Interviewer: The target is arsenate reductase ArsC from Deefgea: MKPYSVLFICSDNAIRSPIAEAIMNHFFADRFIAYSAGSNAQAELHPLTIATLQHFGLTPPSQPKSWNTFLLAGAPEMDFIFTLDDCATNEACPTWPGGPLIAHWNVEDPSLRYQEIDRRKAFHDVFLFIKHRIDLLAALPMEKLAHLALQHHVQQIGQSTPAR

The starting minibinder is: SPRRLVEAFLAMSEDSQYFFIIDFQSPIDFPQSQALSREAIRIAREFAAMSEAEQRAALDALRAALDEDLYEELREVLERR

Predicted starting complex, target first:
């Protein structure tokens, strides 16, 4: 069975979207191939992105890249696109080739916490929060769902929060 | 011993020192992070087994070596149990 292609997007591609890419590729490589990109990509991953992924035993992905990479001829077409911040709402959103299912899975930017311990905890919590949503996605019976039902369930996951 | 505990903690990277505190405070069991979690449990048990005087000596040495905010978070974790 061919895995689904998934693109995670946030503005910087340095924090939330690389975390999501790393999680999906680590735990669900048999069912998904994940990528990440930014609307205004940074030059490198945030140091706490790297530290958090390594703490959970995951390999940090490659350098941040512009979402324009996925608009070029020859780029892989996506089955799903998940936006993790308001970049698609507040910026000109491209028309993605292949008609992917698009869902808004907004996650607060963990880098904005003032105290260093709080910031590090926020990165830790963001990892777990994103993992929760990816777990819910992976549990969907995608092969048995009609397109509208799949779209509904995938969008509902964006409203979920992990149990405490 | 106080010296051994202090040396073990200070040998950790700054990132690992913060994750020690976070993992101790977090109720979530995540298998891929358990090497640091096991080390954190070991250090906490060693501290709890010390006499009051030994605990004080360990905390004094840690305070002298660590940033104040990190020290205060570590002290709260260690003195809790």
């Amino acid at each position: 069975m061919k895995p689904y292609s998934v693109l995670f997007i946030c503005s910087d591609n340095a924090i939330r979207s690389p975390i999501a890419e790393a999680i999906m590729n680590h735990f669900f490589a048999d069912r998904f191939i994940a990528y990440s990109a930014g609307s205004n990509a940074q030059a490198e991953l945030h140091p706490l992105t790297i530290a958090t992924l390594q703490h959970f035993g995951l390999t940090p992905p490659s350098q941040p890249k512009s979402w324009n990479t996925f608009l070029l001829a020859g780029a892989p077409e996506m089955d799903f696109i998940f936006t993790l911040d308001d970049c698609a709402t507040n910026e000109a959103c491209p028309t993605w080739p292949g008609g992917p299912l698009i869902a808004h899975w907004n996650v607060e930017d963990p880098s904005l916490r003032y105290q260093e311990i709080d910031r590090r905890k926020a990165f830790h919590d963001v990892f777990l929060f994103i993992k929760h949503r990816i777990d819910l996605l992976a549990a969907l019976p995608m092969e048995k769902l009609a397109h509208l039902a799949l779209q509904h369930h995938v969008q509902q996951i964006g409203q979920s929060t992990p149990a405490r | 011993s106080p010296r051994r505990l202090v040396e073990a903690f200070l040998a950790m990277s700054e990132d690992s020192q913060y994750f020690f505190i976070i993992d101790f405070q977090s109720p979530i069991d995540f298998p891929q992070s358990q090497a640091l979690s096991r080390e954190a449990i070991r250090i906490a048990r060693e501290f709890a087994a010390m006499s009051e005087a030994e605990q004080r000596a360990a905390l004094d040495a840690l305070r002298a070596a660590l940033d104040e905010d990190l020290y205060e978070e570590l002290r709260e974790v260690l003195e809790r149990r």

All structures and outcomes here are computed, not measured.

In the first trial, what does Asp15Glu/Asp23Leu do to the binder?

Designer: It is expected to reduce affinity sharply. In helix 2, Asp15 forms a salt bridge with target Arg120, and Asp23 hydrogen-bonds to target His55. Glutamate lengthens one side chain, and leucine cannot make the other's bond. The variant has no reliable placement, so either could be responsible.

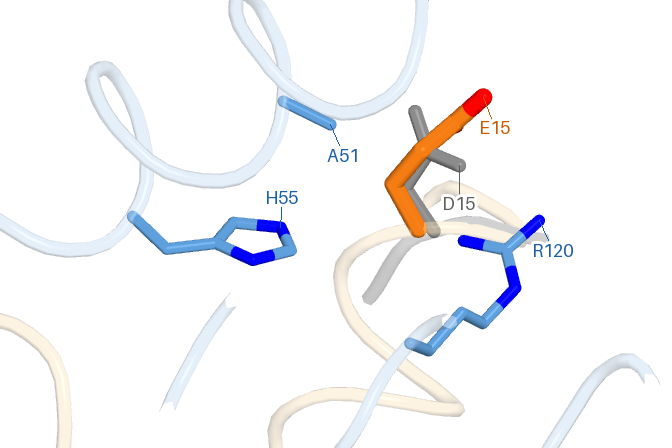
Asp15Glu near target Ala51, His55 and Arg120, with the old side chain gray, the new one orange and target residues blue. Here and below, any dashes link polar atoms that lie close in one sampled model; the text goes by what most predictions agree on, which may be fewer bonds.

Interviewer: What about Tyr18His/Phe30Tyr?

Designer: That ranks far lower than the start, with no dependable pose. Tyr18 in helix 2 rests against target Glu116, Ile117 and Arg120, while the loop's Phe30 nestles among target Phe27, Phe56, Phe127, Leu128 and Lys131. Histidine may cover too little surface, or a hydroxyl may suit that greasy patch poorly.

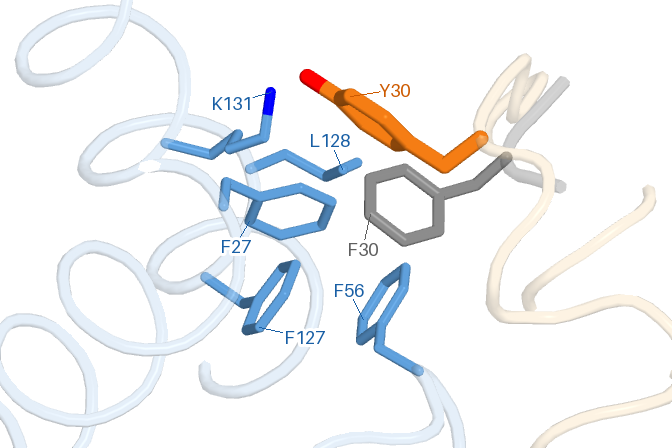
Phe30Tyr with target Phe27, Phe56, Phe127, Leu128 and Lys131.

Interviewer: And Ile21Val/Glu39Ala?

Designer: This is predicted to boost binding and becomes the incumbent, the base for subsequent swaps. Ile21 only grazes target Ile117, and neither new residue makes a lasting contact. Binder Asp69, however, gains hydrogen bonds to the backbone of target Glu116 and Ile117, so the benefit may be indirect.

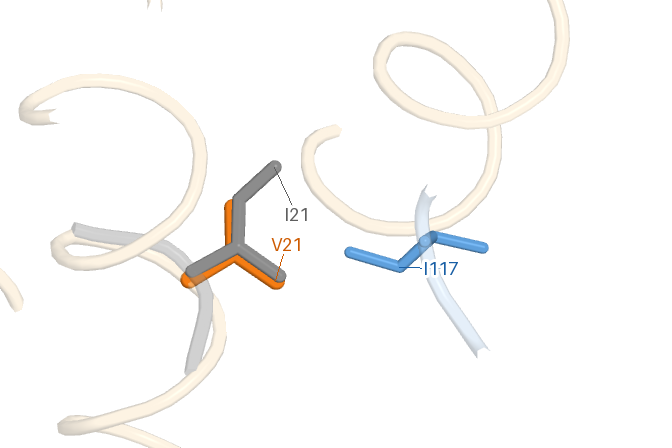
Ile21Val beside target Ile117.

Interviewer: How does Ile22Val/Leu36Ser/Glu73Leu fare?

Designer: It is expected to be a much weaker binder, and its position is uncertain. Ile22 sits against target Ile117, Arg120, Lys121 and His124, a space valine may underfill. Leucine cannot keep the salt bridge from Glu73 in helix 5 to target Lys121, while Leu36 has only a glancing contact to lose.

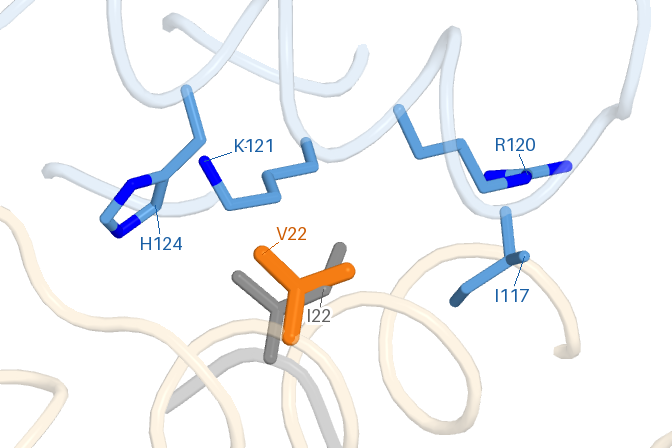
Ile22Val among target Ile117, Arg120, Lys121 and His124.

Interviewer: What comes of Ser26Asn/Ile28Leu/Glu76Arg?

Designer: Predicted affinity is about unchanged, so the incumbent stays. In the loop, Asn26 hydrogen-bonds to target Arg164, and Leu28 reaches target Phe56 as well as Leu128. Binder Gln25 loses its hydrogen bond to target Lys121, perhaps offsetting those gains. Position 76 stays out of contact.

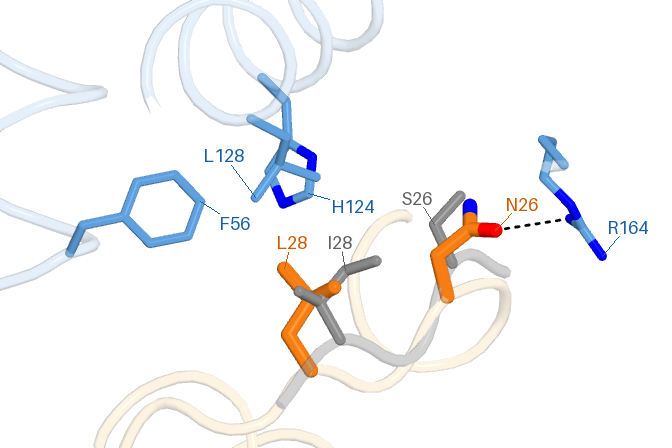
Ile28Leu/Ser26Asn with target Phe56, His124, Leu128 and Arg164.

Interviewer: And Phe20Leu/Ser33Asn?

Designer: The pair is expected to enhance affinity and is carried forward. Position 20 has no persistent target contact either way, and position 33, in helix 3, just brushes target His55 before and after. The contacts don't explain the gain.

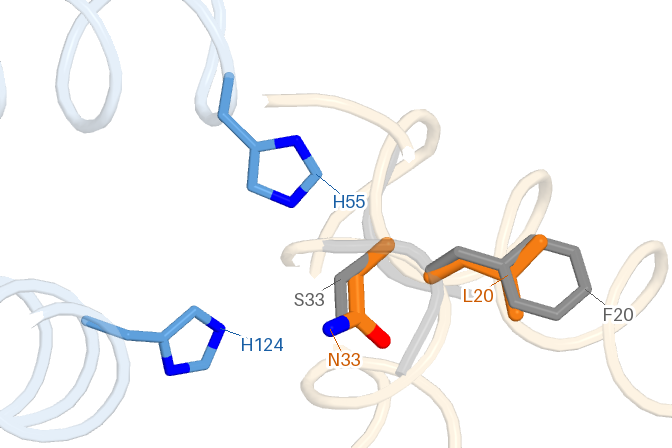
Ser33Asn/Phe20Leu with target His55 and His124.

Interviewer: What does Tyr18Ser/Glu73Trp do?

Designer: It is predicted to diminish binding greatly, leaving no trustworthy pose. Serine is probably too small to replace the ring lying across target Glu116, Ile117 and Arg120. Tryptophan adds bulk and removes the charge that pairs with target Lys121.

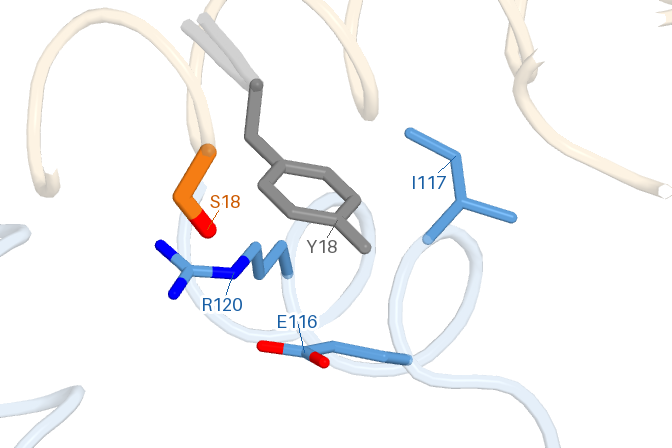
Tyr18Ser laid onto the earlier design's pose, with target Glu116, Ile117 and Arg120.

Interviewer: How about Tyr18Asp/Ile22Leu/Asn33Ser?

Designer: That ranks far lower and cannot be placed reliably. Aspartate trades the ring for a negative charge near target Glu116, and leucine changes the branching against target Ile117 and His124. Either may spoil the fit, though the return to Ser33 cannot be separated from them.

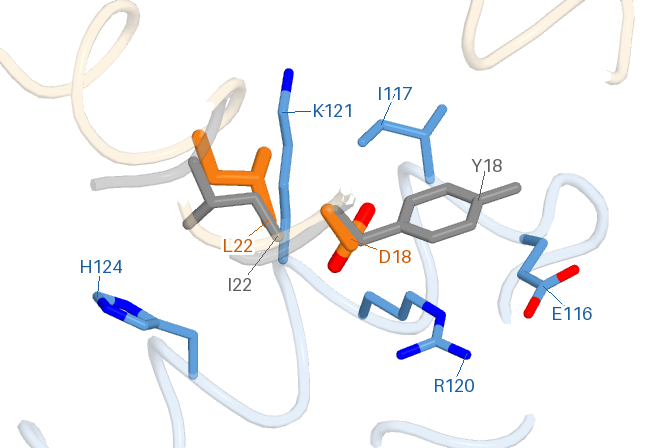
Ile22Leu/Tyr18Asp laid onto the earlier design's pose, with target Glu116, Ile117, Arg120, Lys121 and His124.

Interviewer: And Ser26Thr/Asn33Tyr?

Designer: A much weaker binder is expected. Tyr33 leans on target His55 and Phe56, more contact than asparagine makes. But Thr26 lacks serine's faint touch on target His124, and binder Asp23 loses its hydrogen bond to that histidine. The bulky ring may shift the binder unfavorably.

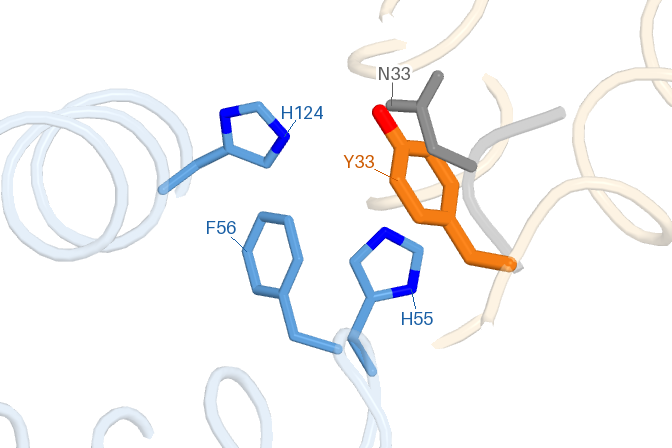
Asn33Tyr with target His55, Phe56 and His124.

Interviewer: What happens with Phe19Asn/Ser26Tyr/Glu73Gly?

Designer: It ranks higher and becomes the incumbent. Phe19 in helix 2 lies against target Ala51, His55 and His124; Asn19 keeps the His55 contact and hydrogen-bonds to His124, suggesting an amide suits these histidines. Tyr26 settles against target Lys121, and binder Val21 against target Ile117. Gly73 gives up glutamate's contacts with both, salt bridge included. No single swap can take the credit.

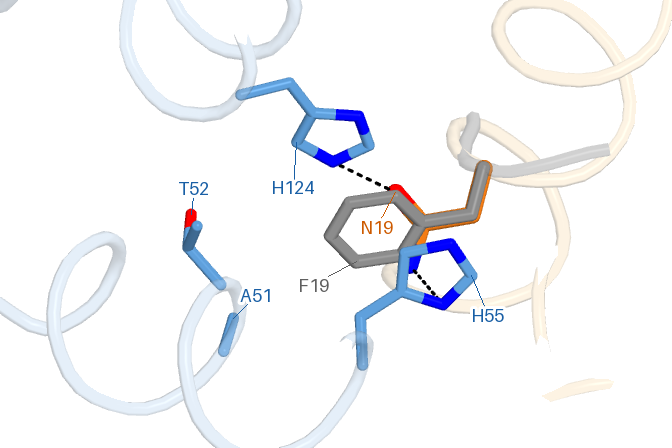
Phe19Asn with target Ala51, Thr52, His55 and His124.

Interviewer: What about Tyr26Trp/Asp67Pro?

Designer: These loop swaps are predicted to boost binding, and both are kept. Tryptophan rests on target Lys121 as tyrosine does, while proline removes a negative charge near target Glu116, plausibly easing repulsion. Binder Phe30 also picks up contact with target Leu128.

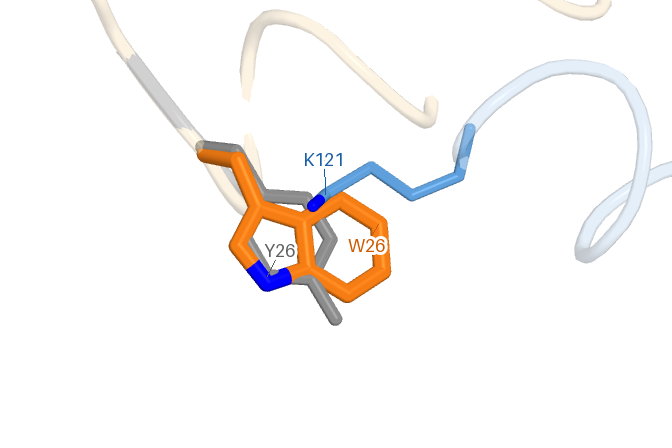
Tyr26Trp beside target Lys121.

Interviewer: And Asn19Tyr/Gly73Trp?

Designer: Together they are expected to reduce affinity substantially. Tyr19 hydrogen-bonds to target Thr52 but forfeits asparagine's bonds to target His55 and His124. Trp73 meets target Ile117 as binder Val21 loses it, and binder Phe30 leaves target Leu128. The larger rings may unsettle the surrounding fit.

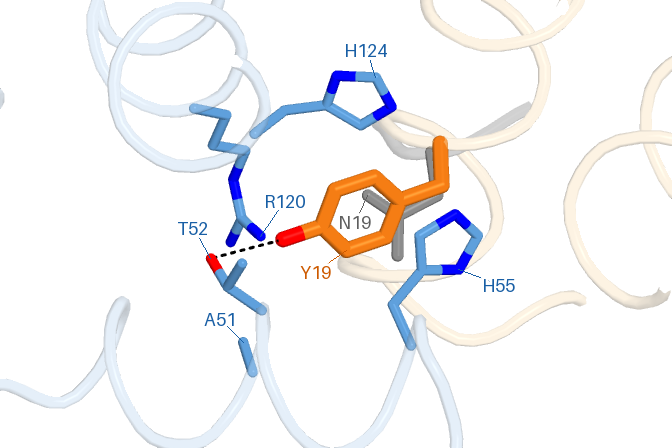
Asn19Tyr with target Ala51, Thr52, His55, Arg120 and His124.

Interviewer: How does Trp26Asn/Asn33Ser compare?

Designer: It ranks about level and is not adopted. Asn26 still lies against target Lys121, and Ser33 preserves the hydrogen bond that Asn33 now makes to target His55. A large ring at 26 seems dispensable.

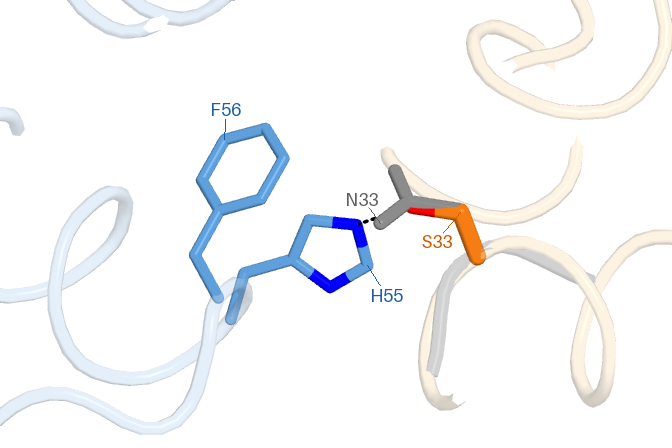
Asn33Ser with target His55 and Phe56.

Interviewer: What of Asp15Leu/Asn19Leu/Ile22Val?

Designer: This is predicted to diminish binding severely, and no convincing pose emerges. The leucines can supply neither the salt bridge to target Arg120 nor the hydrogen bonds to target His55 and His124. Valine also trims a central packing residue, so any of the three could matter.

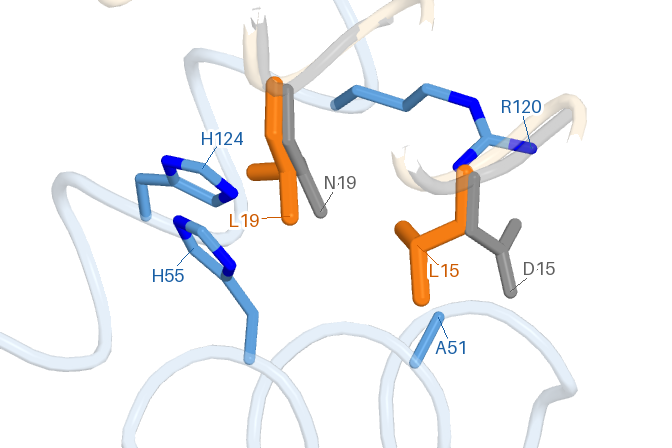
Asp15Leu/Asn19Leu laid onto the earlier design's pose, with target Ala51, His55, Arg120 and His124.

Interviewer: And Ser13Pro/Asn19Phe/Leu20Phe?

Designer: The variant ranks far lower. Phe19 touches target Ala51, His55 and His124 without asparagine's hydrogen bonds, and binder Ile22 loses target Ile117. The missing bonds are a plausible cause, although positions 13 and 20, neither in steady contact, could act through the binder's shape.

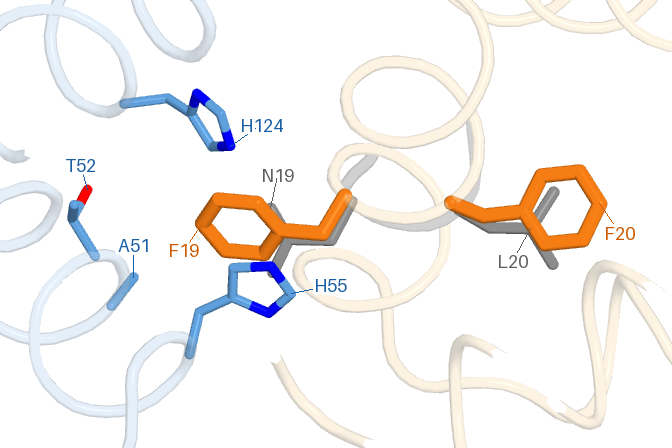
Asn19Phe/Leu20Phe with target Ala51, Thr52, His55 and His124.

Interviewer: What does Glu14Asp/Gln32His/Asn33Asp do?

Designer: Affinity is expected to stay about the same, and the incumbent remains. His32 adds target Phe56 to glutamine's contact with target His55, while Asp33 loses the hydrogen bond to that histidine, perhaps an even trade. Position 14 only skims target Arg120 either way.

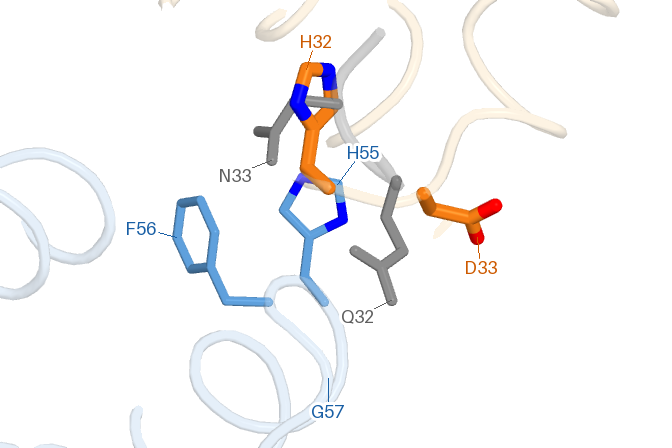
Gln32His/Asn33Asp with target His55, Phe56 and Gly57.

Interviewer: Which design is best overall?

Designer: The one from the Tyr26Trp/Asp67Pro trial, expected to be a far stronger binder than the start. It carries Phe19Asn/Phe20Leu/Ile21Val/Ser26Trp/Ser33Asn/Glu39Ala/Asp67Pro/Glu73Gly.

Its sequence is: SPRRLVEAFLAMSEDSQYNLVIDFQWPIDFPQNQALSRAAIRIAREFAAMSEAEQRAALDALRAALPEDLYEGLREVLERR

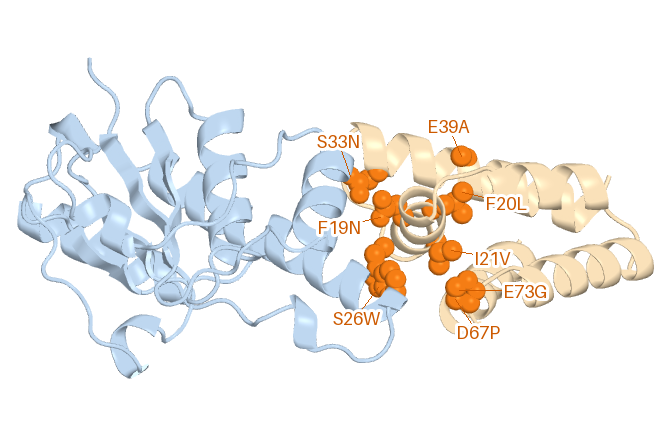
The final complex, with the target pale blue, the binder pale orange and side chains that differ from the start as orange spheres.

Interviewer: So what does this target want from a binder?

Designer: The predictions favor a helix 2 that mixes polar and hydrophobic contacts: Asp15 pairing with target Arg120, Asn19 bonding to target His55 and His124, Asp23 also bonding to His55, and Tyr18, Val21 and Ile22 gathering around target Ile117. In the loop, they favor hydrophobic Ile28 and Phe30 on the patch around target Phe56 and Leu128. Binder Asp69 engages the backbone of target Glu116 and Ile117. Binder position 26 accepts tryptophan or asparagine, and 33 accepts small polar residues.

They disfavor designs that shrink Tyr18, alter Ile22, replace Asp15 or Asp23, add a hydroxyl to Phe30, or put bulky, largely hydrophobic side chains at 19, 33 or 73. An acid at 67, near target Glu116, may also be best avoided. Every trial combines swaps, so each of these preferences remains an inference.